The target was a C40 family peptidase from Bacillus, with the sequence: MNHTVISAVANVWTAPDTPRPFDQTMLDQTVSIRKWLKSMTYDQRLGLCTDNVIQTQVLFGEEVLVTAEQDEWVSVVVPGQSSRKDKRGYPGWMKKNQLKNTNLTQSNHTVAVSKPTAFLYGDTGDKEIELSFLTALPLIGEEDGFFKVSTPFGDRLLRQTDAALVRNKKGTAEDIIQTGASFLGLPYLWGGISGFGFDCSGFMYSVFKANGYRIPRDAGDQAKTGKEVPLHDIGTGDLLFFAYEEGKGAIHHVGLSIGDGKMLHSPKTGKSIEIITLKDTGYEKELCAARRCFSE

The starting design was a 77-residue minibinder, with the sequence: MDILEFIIDALEIIMEYLEEKKEDGTLSEDDLEQAFINMLYLMEFFFKKFKDNDGDNEEYKKVIYYFFKLFKLLKKF

Predicted starting complex, target first:
């Protein structure tokens, strides 16, 4: 059964019992992601990963498939986020109150937020929801510097300076790098897939999606996508994969090659999106694969 | 997306990150160093792109003004 996300950003939880007492602001219909992120200590942020609390996130207007119900919770798959865990899409649990069983107005055109975040406006010009990068909504009109879009709450407005028509044009390696570099300094968030915070693979997924490419949600699956690149032939825009046990173990990280032995990535809890030189870092020994997921 | 928008978006994220860490008391010397490294990359990127393009001098002046804004903010810390 198809449902539409009605929160600006919603967590896809590992299970109904994995949310912690201080996660409450992400369990309401109207989420407060900035307050949630600001309220967490380092250990509480790290716990999202180490205690297996969340799997991924979904954005306002995104479709999910409900596969089961349990009281106020639903089991979902996210078709837009491919995963080897389920061929229908990325699986997990969501609060029922963050979904609406409704269809958006059909349109031949879609607009997506192109800024890190953007406000949705009502008819009278009031700011409403702060939406994430890549929030995509059907275009139904344009007026005086605004796109008019269909939402689960009726028609709303997005500034044309904050959003763009989704086109079939594929970005170049340079376009991909420019998109990613616009997030320099953005804090790492385990499970994150939004302009409020990304994990390593969520960052790559989002940057490639913005440029017309679809790669899987998780790093391990991304490592099997696109054209295999020998490590001595790594070029700009190639994805770089890192594994435990000096590259022999499980893949645990991904980043974007920007040339000259440098990588752009969302690194880990407590850090922010950064550019590093791989030589003489632990990453150098862990590098195990490279993939070209863009069209040359 | 034009070069001015790209650089402004990145500078705003860097500034927001530093302000949040200052407010919650977790701002470290490493955070300031990384912000400086991020700024240097943006400066190199800007000058490389402007040098390779026949862009107009007004866009150049706007970007330089925004780098001065970041310098003033970093000085506060």
């Amino acid at each position: 059964m198809n449902h539409t996300v009605i929160s600006a950003v919603a967590n896809v939880w590992t299970a109904p019992d994995t949310p912690r007492p201080f996660d409450q602001t992400m369990l309401d219909q109207t989420v407060s992601i900035r307050k949630w992120l600001k309220s967490m200590t380092y250990d509480q942020r790290l716990g999202l990963c180490t205690d297996n609390v969340i799997q991924t996130q979904v954005l306002f207007g995104e479709e999910v498939l409900v596969t089961a119900e349990q009281d106020e919770w639903v089991s979902v798959v996210v078709p837009g986020q491919s995963s080897r865990k389920d061929k229908r899409g990325y699986p997990g649990w969501m609060k029922k109150n963050q979904l609406k069983n409704t269809n958006l107005t059909q349109s031949n055109h879609t607009v997506a937020v192109s800024k890190p975040t953007a406000f949705l406006y009502g008819d009278t010009g009031d700011k409403e929801i702060e939406l994430s990068f890549l929030t995509a909504l059907p275009l139904i009109g344009e007026e005086d510097g605004f796109f008019k879009v269909s939402t689960p709450f009726g028609d709303r407005l997005l500034r044309q300076t904050d959003a763009a028509l989704v086109r079939n044009k594929k970005g170049t390696a340079e376009d991909i790098i420019q998109t990613g570099a616009s997030f320099l300094g953005l804090p790492y968030l385990w499970g994150g897939i939004s302009g409020f915070g990304f994990d390593c693979s969520g960052f790559m997924y989002s940057v490639f999606k913005a440029n017309g490419y679809r790669i899987p949600r998780d790093a391990g699956d991304q490592a099997k996508t696109g054209k295999e690149v020998p490590l001595h032939d790594i070029g700009t825009g190639d994805l770089l994969f890192f594994a435990y046990e000096e590259g022999k173990g499980a893949i645990h990280h991904v980043g974007l090659s920007i040339g000259d032995g440098k990588m752009l990535h969302s690194p880990k809890t407590g850090k922010s999106i950064e550019i590093i030189t791989l030589k003489d870092t632990g990453y150098e020994k862990e590098l195990c694969a490279a993939r070209r997921c863009f069209s040359e | 997306m034009d070069i001015l928008e790209f650089i402004i978006d990145a500078l705003e994220i860097i500034m927001e990150y530093l302000e949040e860490k200052k407010e919650d008391g977790t701002l470290s010397e490493d955070d300031l160093e990384q912000a400086f490294i991020n700024m240097l990359y943006l400066m190199e990127f800007f000058f490389k792109k402007f040098k390779d393009n026949d862009g107009d001098n007004e866009e150049y002046k706007k970007v330089i003004y925004y780098f001065f804004k970041l310098f003033k903010l970093l000085k506060k810390f």

The site centred on target residues I177 to P187, which ran from a helix through a short strand, flanked by the loop carrying K115 and P116 and by the segment from G270 to I275. The binder's first helix laid F6, A10, I13 and Y17 across this surface, and its second contributed Q34, N38, Y41 and L42. All structures and binding effects described here were predicted by computation, and none was measured experimentally.

## Step 1: A10Y + K21Y

Were the binder to take on A10Y + K21Y, the predicted result would be a large loss of binding. A10 had rested against target S182, and K21 had grazed target G270. The variant could not be placed reliably, so crowding by tyrosine at position 10 remained a conjecture. The parent sequence, meaning the best design so far, was retained.

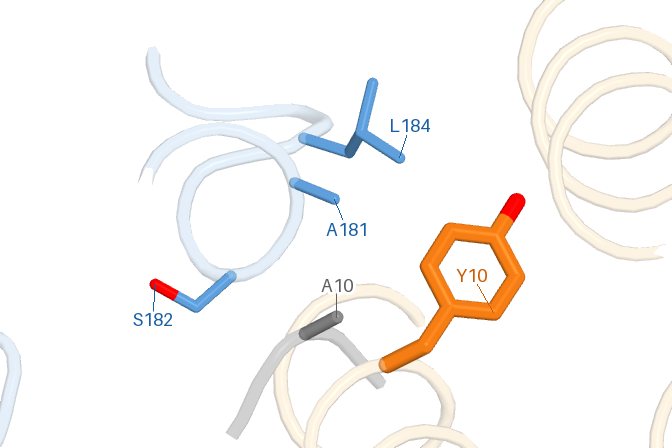
A10Y is shown near target A181, S182 and L184, with the old side chain gray, the new one orange and target residues blue. These views use one predicted model apiece and draw its polar contacts as dashes; a bond that most other predictions lack is treated as absent in the text.

## Step 2: I14V + Q34L

The pair evaluated next was I14V + Q34L, which gave a far looser predicted binder and was discarded. I14 had lightly touched target L184 and G185, while Q34 had lain against target E274. No dependable complex emerged, although leucine would plausibly be a poor neighbour for that glutamate.

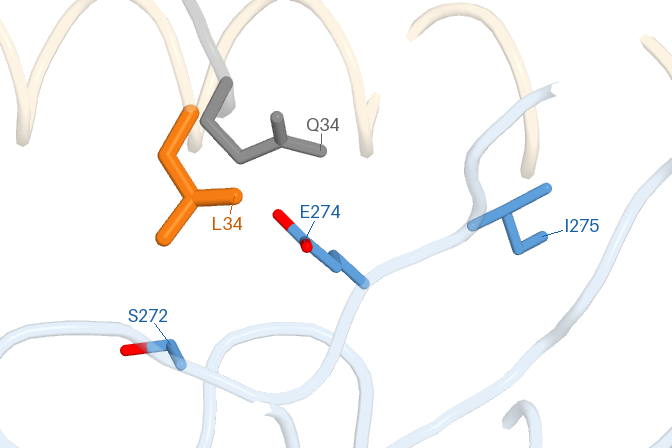
Q34L is shown with target S272, E274 and I275.

## Step 3: F6M + Y17D

With F6M + Y17D, the modelled association improved greatly, and the variant became the parent sequence. Methionine preserved the phenylalanine's packing against target Q178, A181 and S182. Y17 had leaned on target P187 and S272, whereas aspartate only skimmed these and G185. A flexible chain at 6 or a small polar one at 17 may have fitted more easily, but their effects were not separated.

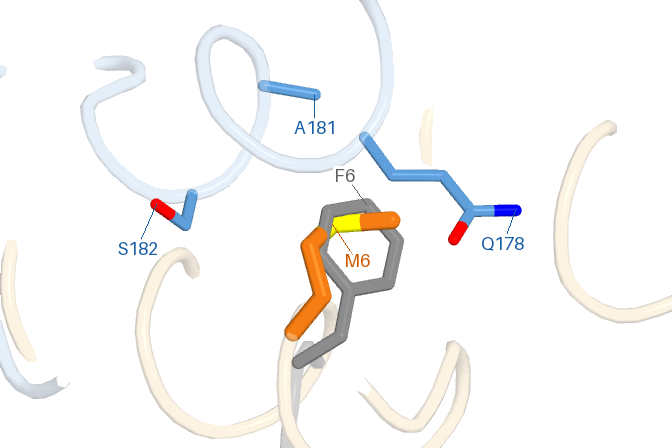
F6M is shown with target Q178, A181 and S182.

## Step 4: E5W + N38L

Taking on E5W + N38L cost the binder much of its predicted binding, and neither substitution was kept. E5 had formed a salt bridge with target K115, and N38 had sat against target L184. Tryptophan could not supply that charge pairing, but without a trustworthy bound structure the loss could not be assigned to either position.

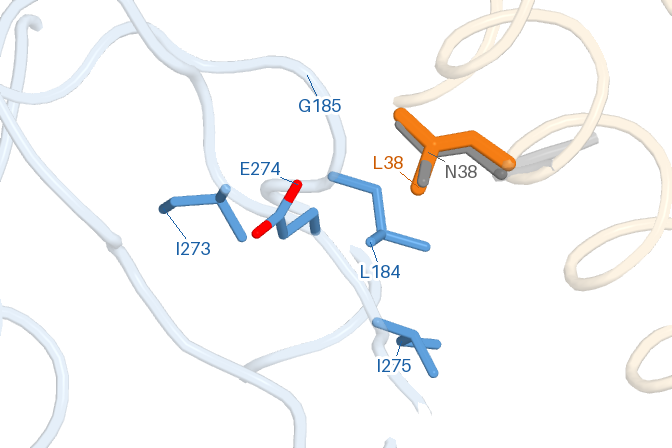
N38L is shown among target L184, G185, I273, E274 and I275.

## Step 5: I13F + I14T

Evaluation of I13F + I14T yielded a tighter predicted binder, which replaced the parent sequence. F13 covered the same target residues as isoleucine had: P116, F183, G185 and L186. At position 14, packing against target L184 gave way to a hydrogen bond with its backbone. The broader ring on a nonpolar patch, the new bond, or both could have accounted for the gain.

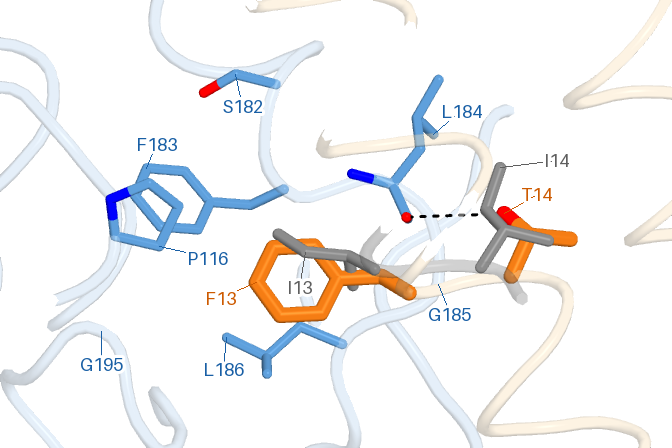
I13F + I14T is shown with target P116 and the stretch from S182 to L186.

## Step 6: I3T + F45Y

With I3T + F45Y, the computed association seemed to hold, and the parent sequence stood. Both original residues had packed against target Q178. T3 hydrogen-bonded to it instead, while Y45 made only glancing contact with target E174 and I177. The polar bond may have offset the lost packing, or neither may have mattered much.

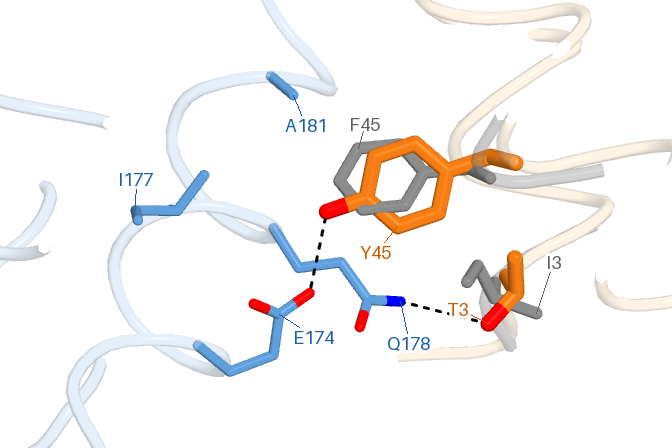
I3T + F45Y is shown with target E174, I177, Q178 and A181.

## Step 7: F13L + D30P

Were the binder to carry F13L + D30P, little change in binding would be expected. Leucine kept target F183 and L186 but relinquished P116 and G185, and proline removed the salt bridge from D30 to target K271. Binder Q34 gained a hydrogen bond to the backbone of target I275, perhaps in compensation. The pair was not carried forward.

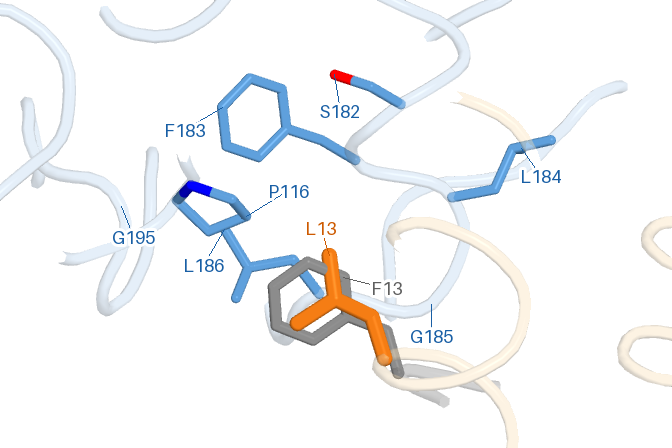
F13L is shown near target P116, F183, G185 and L186.

## Step 8: D17I + Q34H

The substitutions examined here were D17I + Q34H, and the variant was predicted to bind far more loosely than the parent sequence, which was kept. In that parent, D17 hydrogen-bonded to target S272 and Q34 contacted target E274. The isoleucine side chain could form no such bond, a possible cause that the variant's uncertain placement left unconfirmed.

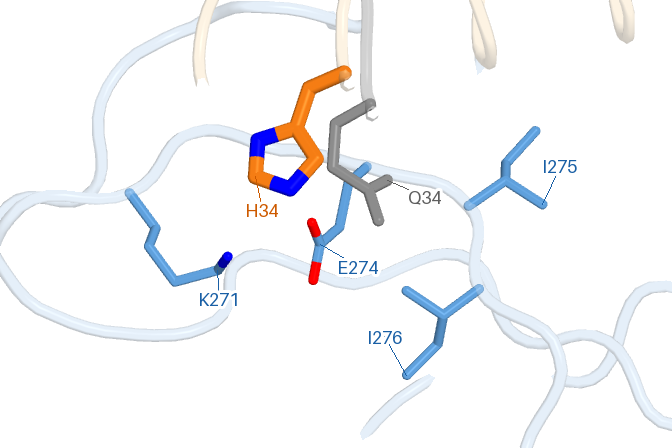
Q34H is shown with target K271, E274, I275 and I276.

## Step 9: A10Y + K21H

With A10Y + K21H, the modelled association deteriorated sharply, and the pair was dropped. A10 had abutted target S182, and K21 had brushed target G270, K271 and S272; the variant found no convincing bound arrangement. A10Y had now fared badly beside different partners, which implicated its bulk, although K21 was replaced on both occasions.

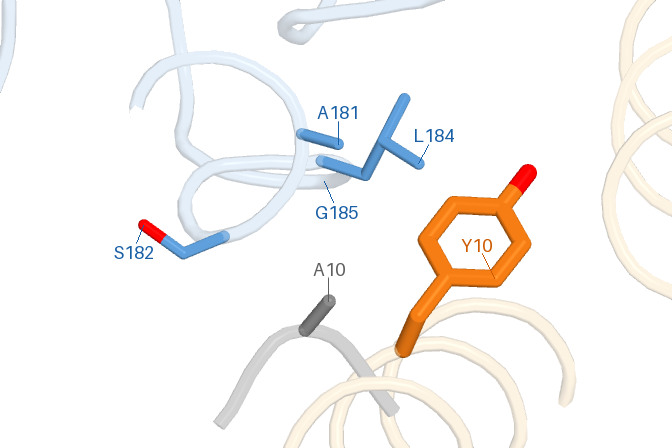
A10Y is shown with target A181, S182, L184 and G185.

## Step 10: I3N + E5D + T14I + D17N

Introducing I3N + E5D + T14I + D17N left predicted binding about the same, so the parent sequence remained. N3 and D5 scarcely reached target Q178 and K115, giving up packing and a salt bridge respectively. I14 traded the backbone hydrogen bond for packing on target L184, while N17 preserved the bond to target S272, suggesting that position 17 did not need a charge. A new hydrogen bond from binder Q34 to the backbone of target I275 may have balanced the losses.

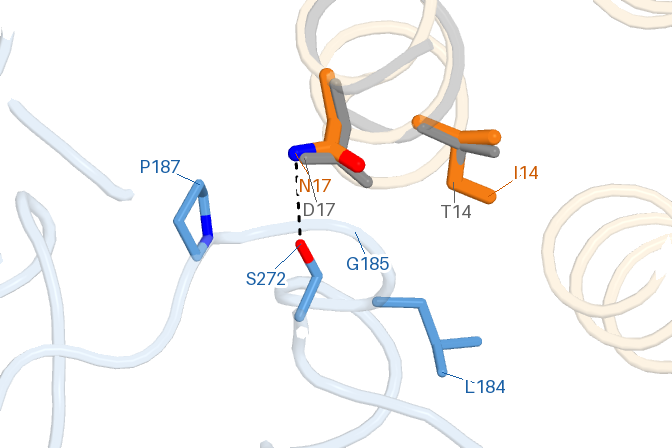
T14I + D17N is shown with target L184, G185, P187 and S272.

## Step 11: E12S + Q34S + I37M + Y41W

When E12S + Q34S + I37M + Y41W was evaluated, the result was a tighter predicted binder and a new parent sequence. Tryptophan retained the tyrosine's contacts with target I258 and I275 and extended to I177 and A181. S34 hydrogen-bonded to target E274, where glutamine had only packed. Position 12 still made no lasting contact, position 37 still grazed target I275, and binder M6 lost its packing on target Q178. Fuller hydrophobic coverage and the serine bond were the likeliest contributors, though neither was isolated.

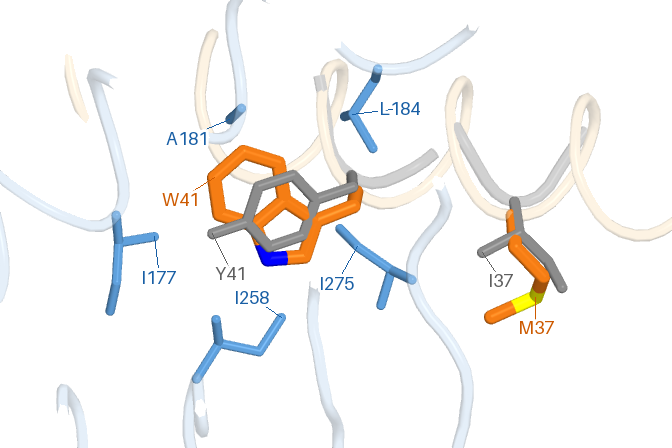
I37M + Y41W is shown with target I177, A181, L184, I258 and I275.

## Step 12: A10L + M37I

With A10L + M37I, the computed association weakened greatly, and the variant was set aside. Leucine reached target L184 as well as S182, while position 37 remained marginal to target I275. However, binder M6 lost target A181, and binder D9 and F13 both lost target P116. The larger residue may have wedged the first helix out of position, despite a new salt bridge between binder E20 and target K38.

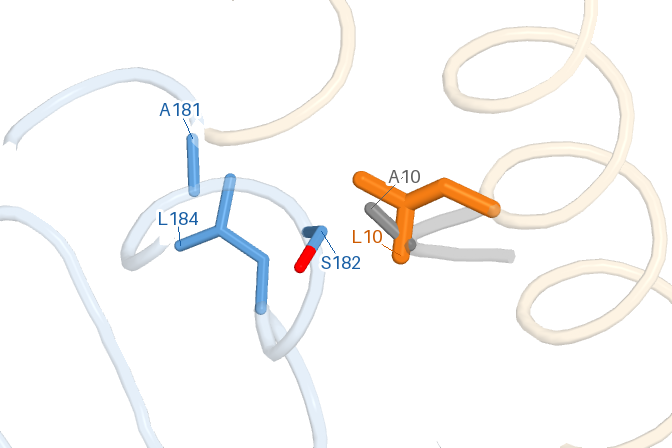
A10L is shown with target A181, S182 and L184.

## Step 13: M6F + A10S

Were the binder to adopt M6F + A10S, a large loss of binding would be predicted. F6 added target Q178 to the methionine's contacts, and S10 stayed against target S182 while hydrogen-bonding to the backbone there and at A181. Binder N38 gained bonds to the backbone of target I273 and I275, whereas binder D9 lost target P116. These mostly richer contacts did not explain the loss, and the parent sequence was retained.

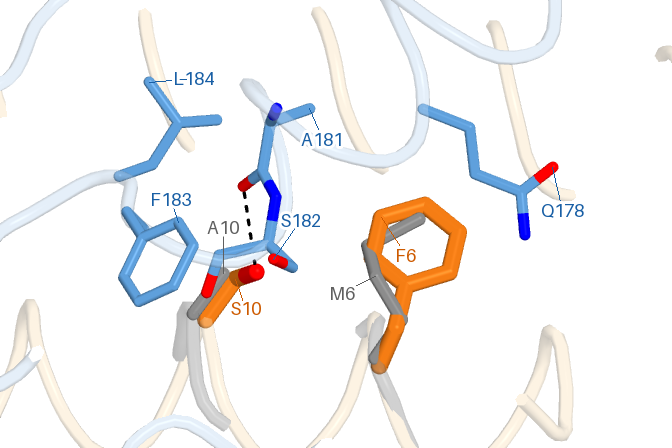
M6F + A10S is shown with target Q178 and the stretch from A181 to L184.

## Step 14: I3T + D9N

The variant assessed here, I3T + D9N, was predicted to bind about as tightly as the parent sequence and was not adopted. T3 again exchanged packing for a hydrogen bond with target Q178, which binder M6 also regained. N9 lay against target P116 as aspartate had, so its charge appeared dispensable.

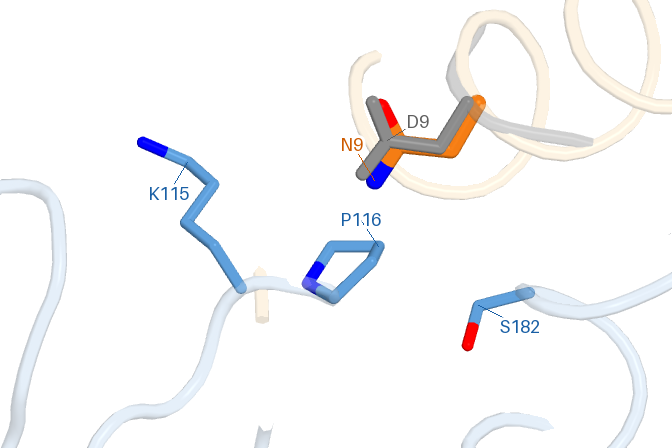
D9N is shown with target K115, P116 and S182.

## Step 15: L32V + N53A

With L32V + N53A, the modelled association seemed to hold, and the parent sequence was unchanged. Neither position 32, in the binder's second helix, nor position 53, in a loop, engaged the target consistently before or after substitution, which agreed with the neutral result.

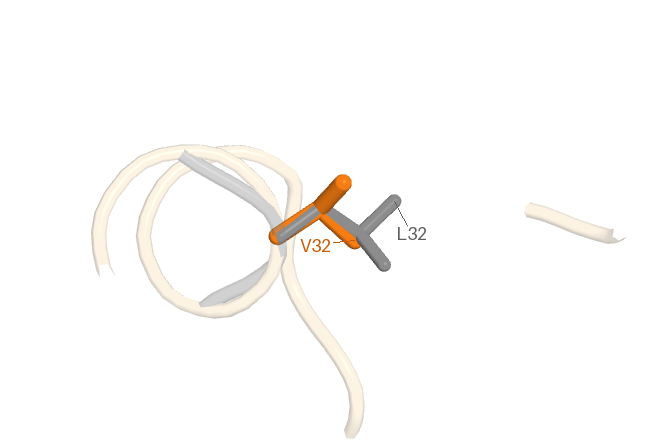
L32V is shown with no target residue near enough to be drawn.

## The final design and the preferences of the target

The best design arose in step 11, carried F6M + E12S + I13F + I14T + Y17D + Q34S + I37M + Y41W, and was predicted to bind far better than the start, through a confidently modelled interface. Its sequence was: MDILEMIIDALSFTMEDLEEKKEDGTLSEDDLESAFMNMLWLMEFFFKKFKDNDGDNEEYKKVIYYFFKLFKLLKKF

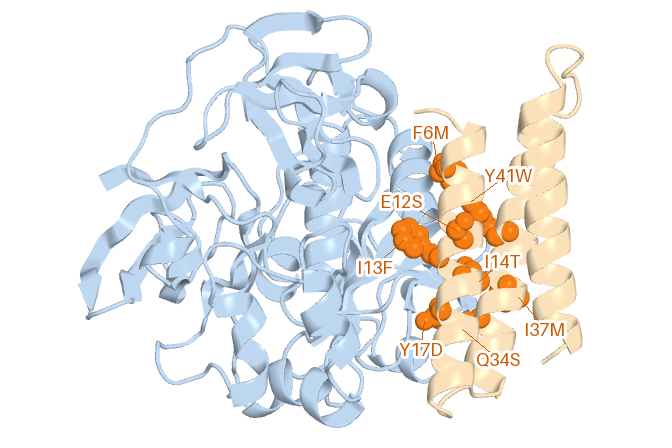
The whole final complex is shown with the target pale blue, the binder pale orange and side chains that differ from the start as orange spheres.

The predictions favored a hydrophobic centre spanning two binder helices: methionine at 6 against target A181 and S182, phenylalanine at 13 over target P116, F183 and L186 (leucine was tolerated), and tryptophan at 41 across target I177, A181, I258 and I275. Within it they favored alanine at 10, since every variant with tyrosine, leucine or even serine there fared far worse.

Around that centre they favored small hydrogen-bonding side chains: aspartate or asparagine at 17 for target S272, serine at 34 for target E274, and threonine at 14 for the backbone of target L184, although isoleucine also served. Binder positions 3, 9, 30, 32, 45 and 53 tolerated the replacements tried. The changes to avoid were enlarging position 10, placing leucine or histidine at 34, and making positions 5, 17 or 38 hydrophobic. Because substitutions always came in combination, each of these preferences remained an inference.